# Mutations in a minibinder against a Synechococcus secreted protein

The target was a putative conserved secreted protein from an unclassified Synechococcus.

Target sequence: MNIKIILTSILSVAASTWLANPVHSFTSEINAIESVIENRVGTKVLWSNGHDLCKGDIYGFYNPEKDVVVMCQENHSFDYNELIGTLKHEGWHAVQHKCNNNKAALSDELIRKHMDSRTRNVLHNYPHKQHRSEAEARVVENIPTKNWISGVEFYCS

Starting binder sequence: MEIYIYKKPRTEEQKERRKLVKEGLKALEKELKNGTGELTDKEKRDRFLEFFHKAYEKQLKKKK

Predicted complex (target, then binder):
């Protein structure tokens, strides 16, 4: 599985049947992503209510020194895709840190090609040294879960 | 090494739903403190996801 397949799958997800069995699918998908983060990357996932950093407006964070993904439960809006997107985003920072020498895995060209204008605007709020890694996580957070998992297996093998 | 935070703008509808999530989590925490025995972090997560899914289903009914 390569990067081209991961990014092409973003475009094809729009045609998927996301309307069926949302409750059971939802729980299984979250469990699969979390299991991959914990068992393939080796990073702990914490589901927080009241963490000091979650008191702002953030969805979550990855702490590379402690090697922990923190989900800010209280800051999500009861949106299935929002919660899964946060897991994929923060989990990918763990992949970058632990499996790619703390660097973005995609080339600058691929990140810029698939990055939207909202991501370009939000990067100005991040330290410059984080720009590639953050842009990459925002590109990857929207790919189908199967392709996201395949990407983790490829970079963390 | 700097922490990677994840923040993005919310619509007004998302802000309102977020208030409901915060209220539900406070109620869930109070309920868990009054329960018998200590729950693991995974069990607490599962209780949160159950609550979250019910609210998600309610939002789907309102939309359509």
């Amino acid at each position: 599985m390569n990067i081209k397949i991961i990014l092409t799958s973003i475009l094809s997800v729009a045609a998927s049947t996301w309307l069926a069995n949302p409750v059971h699918s939802f729980t299984s998908e979250i469990n699969a992503i979390e299991s991959v983060i914990e068992n393939r990357v080796g990073t702990k996932v914490l589901w927080s209510n009241g963490h000091d950093l979650c008191k702002g407006d953030i969805y979550g964070f990855y702490n590379p020194e402690k090697d922990v993904v923190v989900m800010c439960q209280e800051n999500h809006s009861f949106d299935y895709n929002e919660l899964i997107g946060t897991l994929k985003h923060e989990g990918w920072h763990a992949v970058q840190h632990k499996c790619n020498n703390n660097k973005a895995a995609l080339s600058d060209e691929l990140i810029r090609k698939h990055m939207d204008s909202r991501t370009r605007n939000v990067l100005h709020n991040y330290p410059h040294k984080q720009h590639r890694s953050e842009a990459e996580a925002r590109v990857v957070e929207n790919i189908p879960t199967k392709n996201w998992i395949s990407g983790v297996e490829f970079y963390c093998s | 090494m700097e922490i990677y935070i994840y923040k993005k703008p919310r619509t007004e509808e998302q802000k309102e739903r977020r208030k409901l999530v915060k209220e539900g989590l406070k109620a869930l925490e109070k309920e868990l403190k009054n329960g018998t025995g200590e729950l693991t972090d995974k069990e607490k997560r599962d209780r949160f996801l159950e609550f979250f899914h019910k609210a998600y289903e309610k939002q789907l009914k309102k939309k359509k």

All structures and binding outcomes described here were computational predictions, and none was measured experimentally.

## The helical contact surface

The Tyr56→His/Gln59→Phe candidate was predicted to bind more strongly than the starting design and became the incumbent. In the binder's second helix, His56 kept the tyrosine's contacts with target Phe78, Asp79 and Tyr80 and added hydrogen bonds to the backbone of Phe78 and Tyr80. Phe59 lost the glutamine's contact with target Phe78. The new bonds offered a plausible explanation, although neither mutation was tested alone.

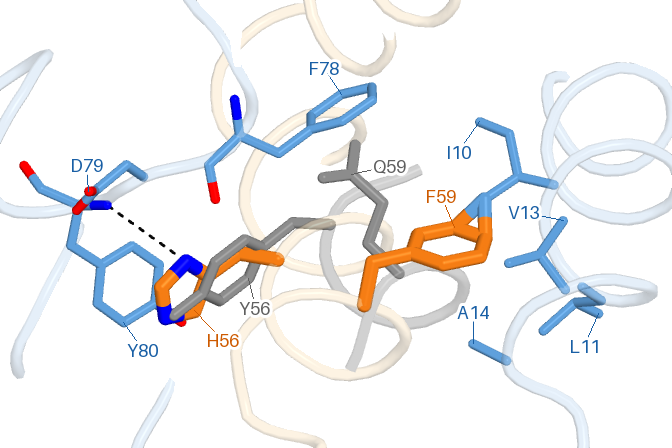
Tyr56→His/Gln59→Phe, with old side chains in gray, new ones in orange and target residues, including Phe78, Asp79 and Tyr80, in blue. Only one of the repeated predictions is pictured each time, with dashes for its possible hydrogen bonds; the discussion ignores those that don't recur across predictions.

With Arg45→Ile, the modelled binder held the target more loosely than the incumbent did. Arg45, in the second helix, had formed a hydrogen bond with target Asn31 and a salt bridge with Glu34 while resting against Trp47. Isoleucine kept only the Trp47 contact, suggesting that the long, charged side chain mattered.

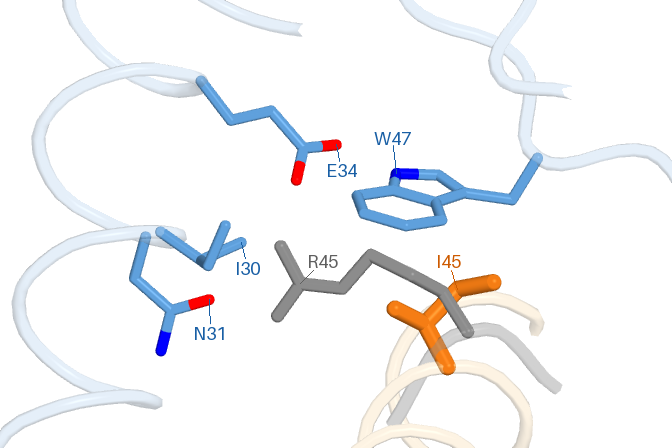
Arg45→Ile beside target Asn31, Glu34 and Trp47.

The computed effect of Ala27→Ile/Lys61→Asp on binding was positive, and both mutations were carried forward. In the first helix, Ile27 reached target Leu7 and Leu11, where alanine had made no lasting contact. Binder loop position 61 engaged the target neither before nor after, so added hydrophobic packing was the likelier, though unisolated, cause.

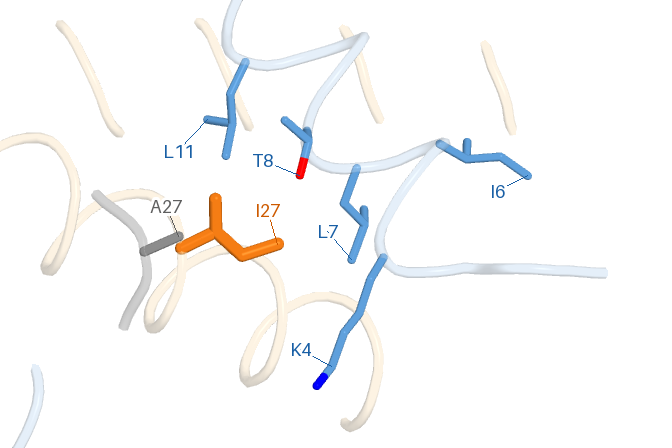
Ala27→Ile beside target Leu7 and Leu11.

For Phe48→Glu, the interface was predicted to bind worse. Phe48, in the second helix, had lain against target Trp47, Gln73 and Leu83. Glutamate gained a hydrogen bond to Gln73 but lost both hydrophobic partners, apparently a poor exchange.

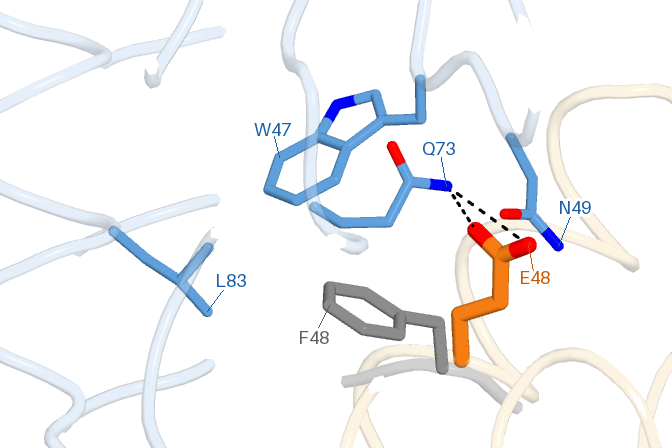
Phe48→Glu among target Trp47, Gln73 and Leu83.

With Arg47→Glu/Glu57→Met, the target was expected to be held far more weakly. Both positions lay in the second helix: Glu47 lost the arginine's marginal contact with target Ala15, while Met57 settled against target Tyr80. Elsewhere, binder Leu28 parted from target Leu11, and binder Leu60 from target Phe78 and Asp79. The small changes at the mutated sites did not explain so large a decline.

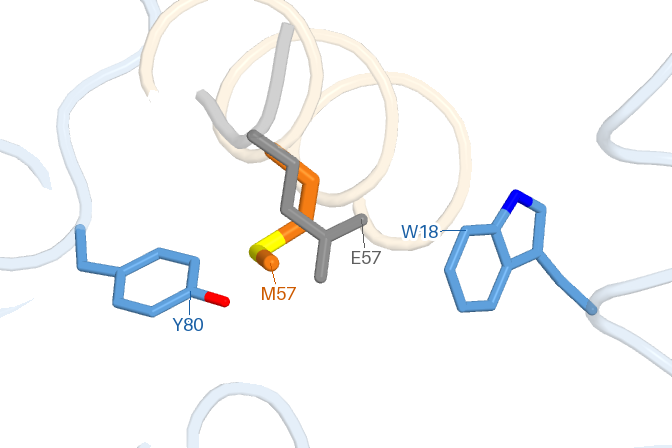
Glu57→Met with target Trp18 and Tyr80.

## The strand and the second helix

The Tyr6→Asp candidate was predicted to bind less strongly. This strand position kept its backbone pairing with target Tyr59 and Gly60, but lost the contact with target Thr86 and the hydrogen bond to Glu141. Aspartate formed a salt bridge with target Arg138 yet sat near Glu90, Glu134 and Glu141, so charge repulsion probably compounded the loss of the ring.

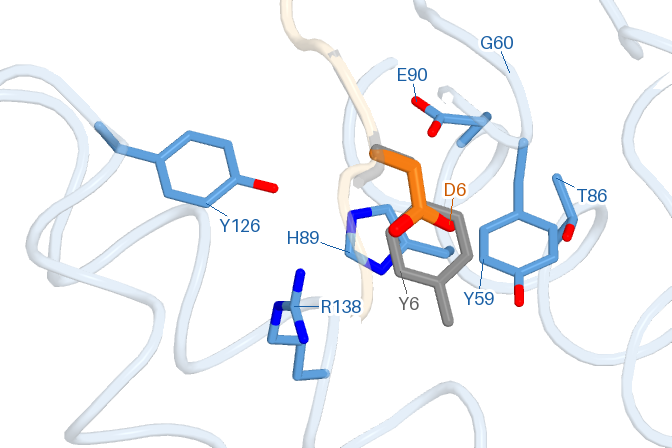
Tyr6→Asp among target Tyr59, His89, Glu90 and Arg138.

Once Phe52→Tyr was introduced, the modelled binder gripped the target more tightly, and this candidate became the incumbent. The ring, in the second helix, still met target Phe26, His76, Phe78, Asp79 and Leu83, and tyrosine added hydrogen bonds to the backbone of Phe78 and Asp79. Gaining a hydroxyl without sacrificing packing apparently outweighed the loss of the bond from binder His56 to target Tyr80.

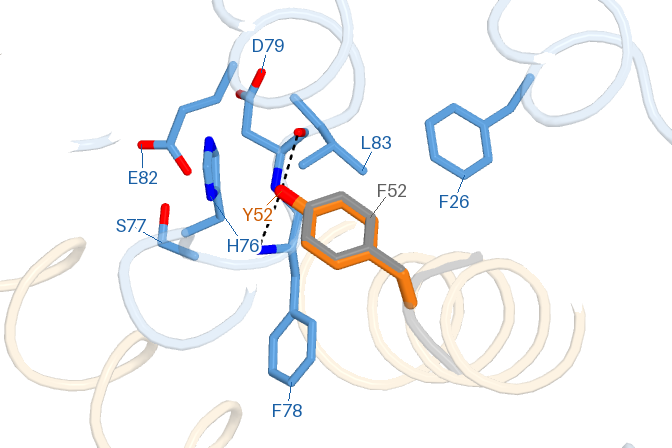
Phe52→Tyr among target Phe26, His76, Phe78, Asp79 and Leu83.

The predicted effect of Arg47→Met was neutral, and the incumbent stood. Methionine rested against target Ala15 and Trp18, which arginine had only grazed, while binder His56 lost contact with target Phe78. A positive charge at binder position 47 thus seemed dispensable.

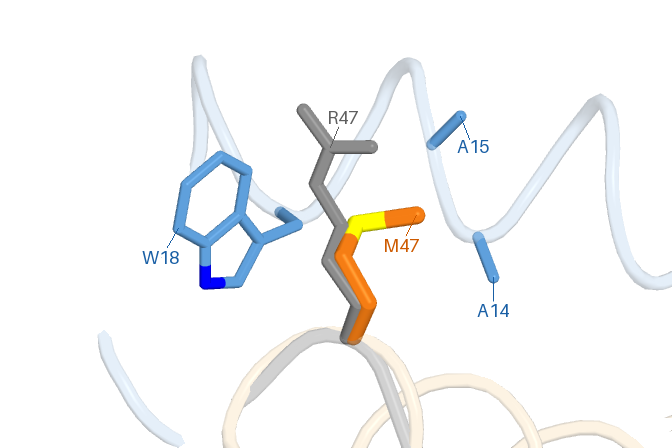
Arg47→Met beside target Ala15 and Trp18.

For Phe48→Leu/His53→Asp, the computed interface bound far worse. Leu48 touched target Gln73 but, like glutamate earlier, missed Trp47. Further along the second helix, Asp53 kept a hydrogen bond to target Tyr80 but lost the histidine's contacts with target His24 and Phe26. Removing both rings probably thinned the packing, although their separate costs were unresolved.

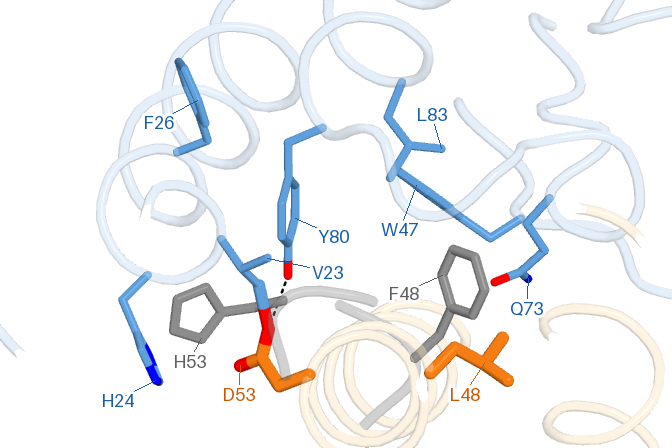
Phe48→Leu/His53→Asp with target His24, Phe26, Trp47, Gln73 and Tyr80.

With Tyr4→Trp, the target was expected to be held equally tightly, and the mutation was not kept. The strand remained paired with target Tyr62. The larger ring additionally reached target Ser133 and Glu134 but gave up the hydrogen bond to Asn102, changes that may have cancelled out.

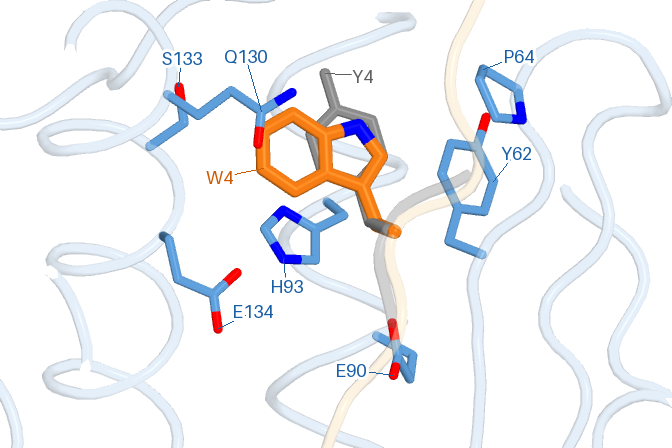
Tyr4→Trp among target Tyr62, His93, Ser133 and Glu134.

## The first helix and its preceding loop

The Glu23→Asp candidate was predicted to bind about as strongly as the incumbent, which was retained. Glu23, in the first helix, had only brushed target Lys4 and Leu7, and the shorter aspartate brushed Leu7 alone. This fitted a peripheral position that contributed little.

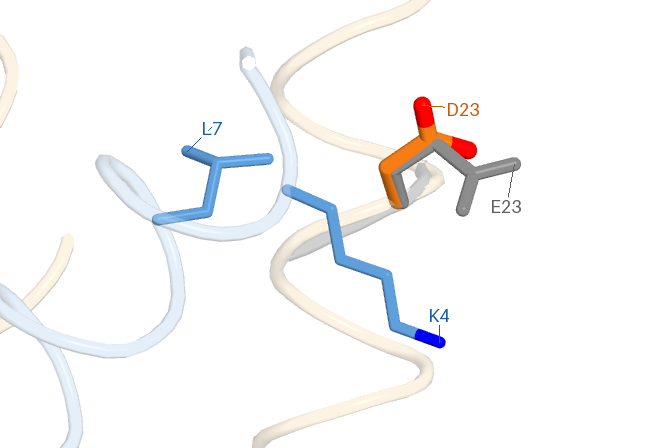
Glu23→Asp near target Lys4 and Leu7.

With Lys8→Glu/Arg18→Gln, the modelled binder held the target much as before, and the pair was set aside. In the loop, Glu8 exchanged a salt bridge with target Glu141 for bridges with Arg118 and Arg138, and gained backbone pairing with Asp57. In the first helix, Gln18 preserved the hydrogen bonds to target Gly56 and Asn75 but no longer touched Asp57. Nearby target charges of both signs may have accommodated the charge reversal.

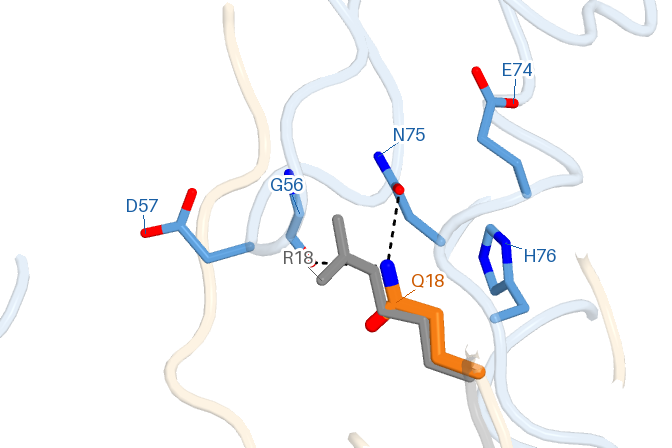
Arg18→Gln beside target Gly56, Asp57 and Asn75.

The computed effect of Leu28→Phe was neutral, so leucine stayed. Both side chains reached from the first helix to target Leu11, and the larger ring found no further partner. The neighbouring binder Glu29 lost its hydrogen bond to target Asn49 without evident cost.

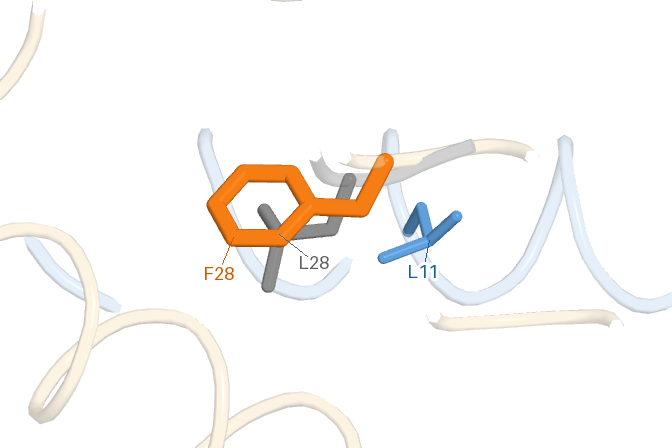
Leu28→Phe beside target Leu11.

For Val21→Ile/Arg47→Glu, the interface was predicted to bind far worse. The binder shifted on the target, and Ile21 in the first helix touched only target Phe78, whereas valine had also met Glu74 and Ser77. Glu47 again had no stable partner. The bulkier isoleucine may have fitted poorly, but Arg47→Glu had also featured in an earlier steep decline, so either mutation could have been responsible.

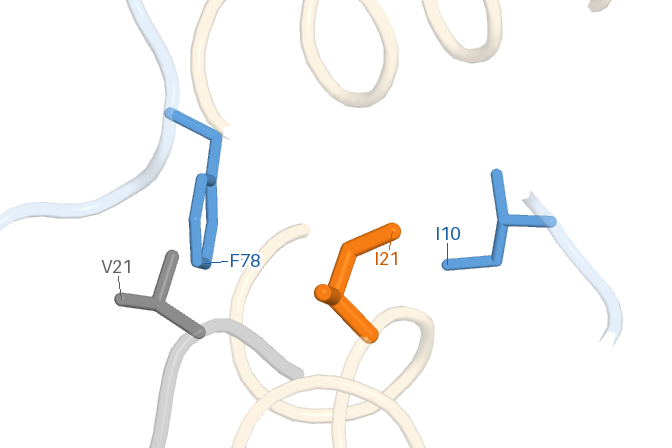
Val21→Ile near target Ile10 and Phe78, with the old binder superimposed on the new pose.

## Hydrophobic contacts around the strand and second helix

With Ile5→Leu/Gln14→Leu, the target was expected to be held far more weakly. In the strand, Leu5 kept its contact with target Ile58 and its backbone hydrogen bond to Tyr126, but leaned on Phe61 instead of Tyr126. In the first helix, Leu14 only skimmed target Ser77, against which glutamine had rested. Binder Arg10 also lost its bond to the backbone of target Asp57. Altered strand packing or the loss of a polar side chain could have contributed.

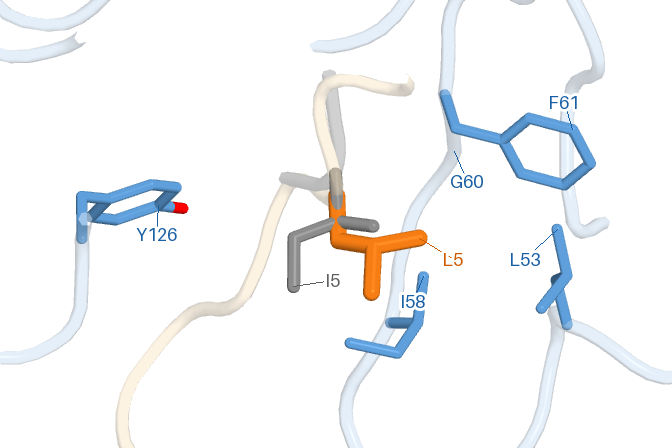
Ile5→Leu among target Ile58, Phe61 and Tyr126.

The Leu49→Ala candidate was predicted to bind far less strongly. Leu49 had extended from the second helix into a hydrophobic patch formed by target Phe26, Ile30 and Trp47. With alanine, the binder could not be placed reliably on the target, suggesting that leucine provided an anchor that a methyl group could not replace.

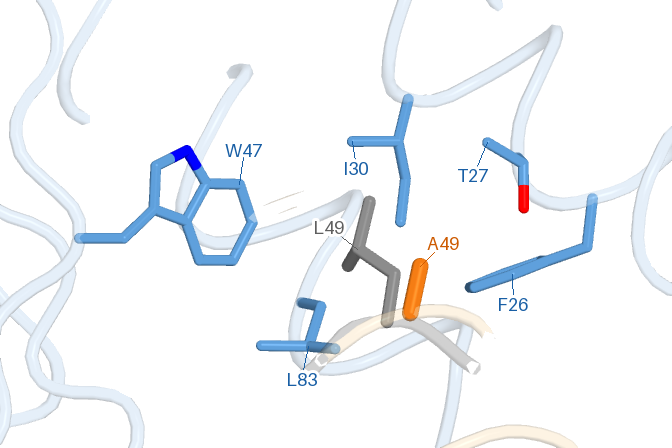
Leu49→Ala with target Phe26, Ile30 and Trp47.

With Ile3→Phe/Phe51→Leu, the modelled binder held the target about as before, leaving the incumbent in place. Just ahead of the strand, Phe3 kept contact with target Phe61 and Asn63, reached Leu53 and formed a backbone hydrogen bond to Gln130. In the second helix, Leu51 retained target Leu11 but lost Leu7, Ile10 and Phe78. A gain at one site may have masked a loss at the other.

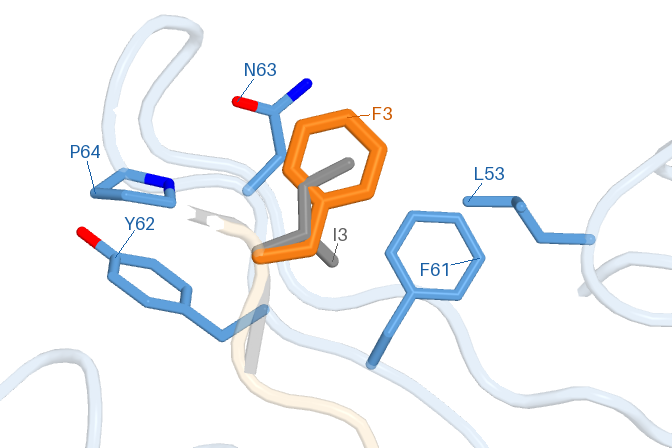
Ile3→Phe beside target Leu53, Phe61 and Asn63.

## The complete interface

The best design carried Ala27→Ile/Phe52→Tyr/Tyr56→His/Gln59→Phe/Lys61→Asp. It was predicted to bind far better than the starting design, and its interface was modelled with confidence. In this complex, binder Phe59 had come to rest against target Ile3 and Phe78.

Final binder sequence: MEIYIYKKPRTEEQKERRKLVKEGLKILEKELKNGTGELTDKEKRDRFLEFYHKAHEKFLDKKK

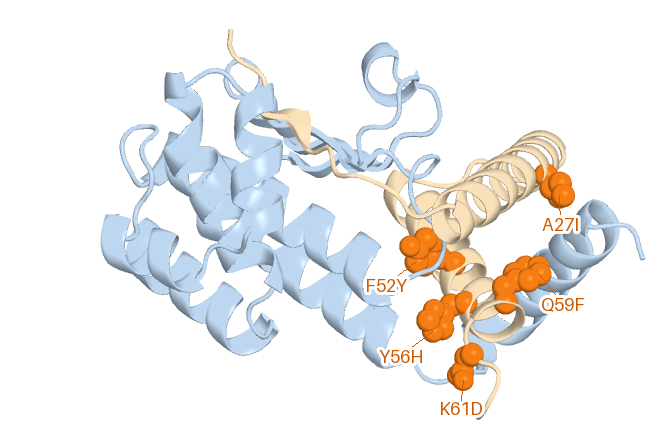
The final complex, with the target in pale blue, the binder in pale orange and side chains that differ from the start as orange spheres.

Overall, the predictions favored substantial hydrophobic side chains facing target Phe26, Ile30 and Trp47, namely leucine at binder position 49 and an aromatic ring at 48, with binder Arg45 pairing with target Glu34 alongside. Around target Phe78, they favored rings that could also hydrogen-bond to the backbone: tyrosine at binder position 52 and, less certainly, histidine at 56. Binder Ile27 appeared to suit target Leu7 and Leu11. In the binder's paired strand, position 6 preferred tyrosine to aspartate, while position 4 accepted tyrosine or tryptophan.

The predictions disfavored truncating binder Leu49, replacing Arg45 with a shorter nonpolar residue, and placing acidic side chains at positions 6 or 48. Evidence from paired mutations alone also argued for keeping binder Ile5, Gln14, Val21, His53 and Glu57 and for avoiding glutamate at 47. Additional contacts did not reliably improve predicted binding, and the clearest gain came from adding hydrogen bonds to the target backbone while preserving the existing packing.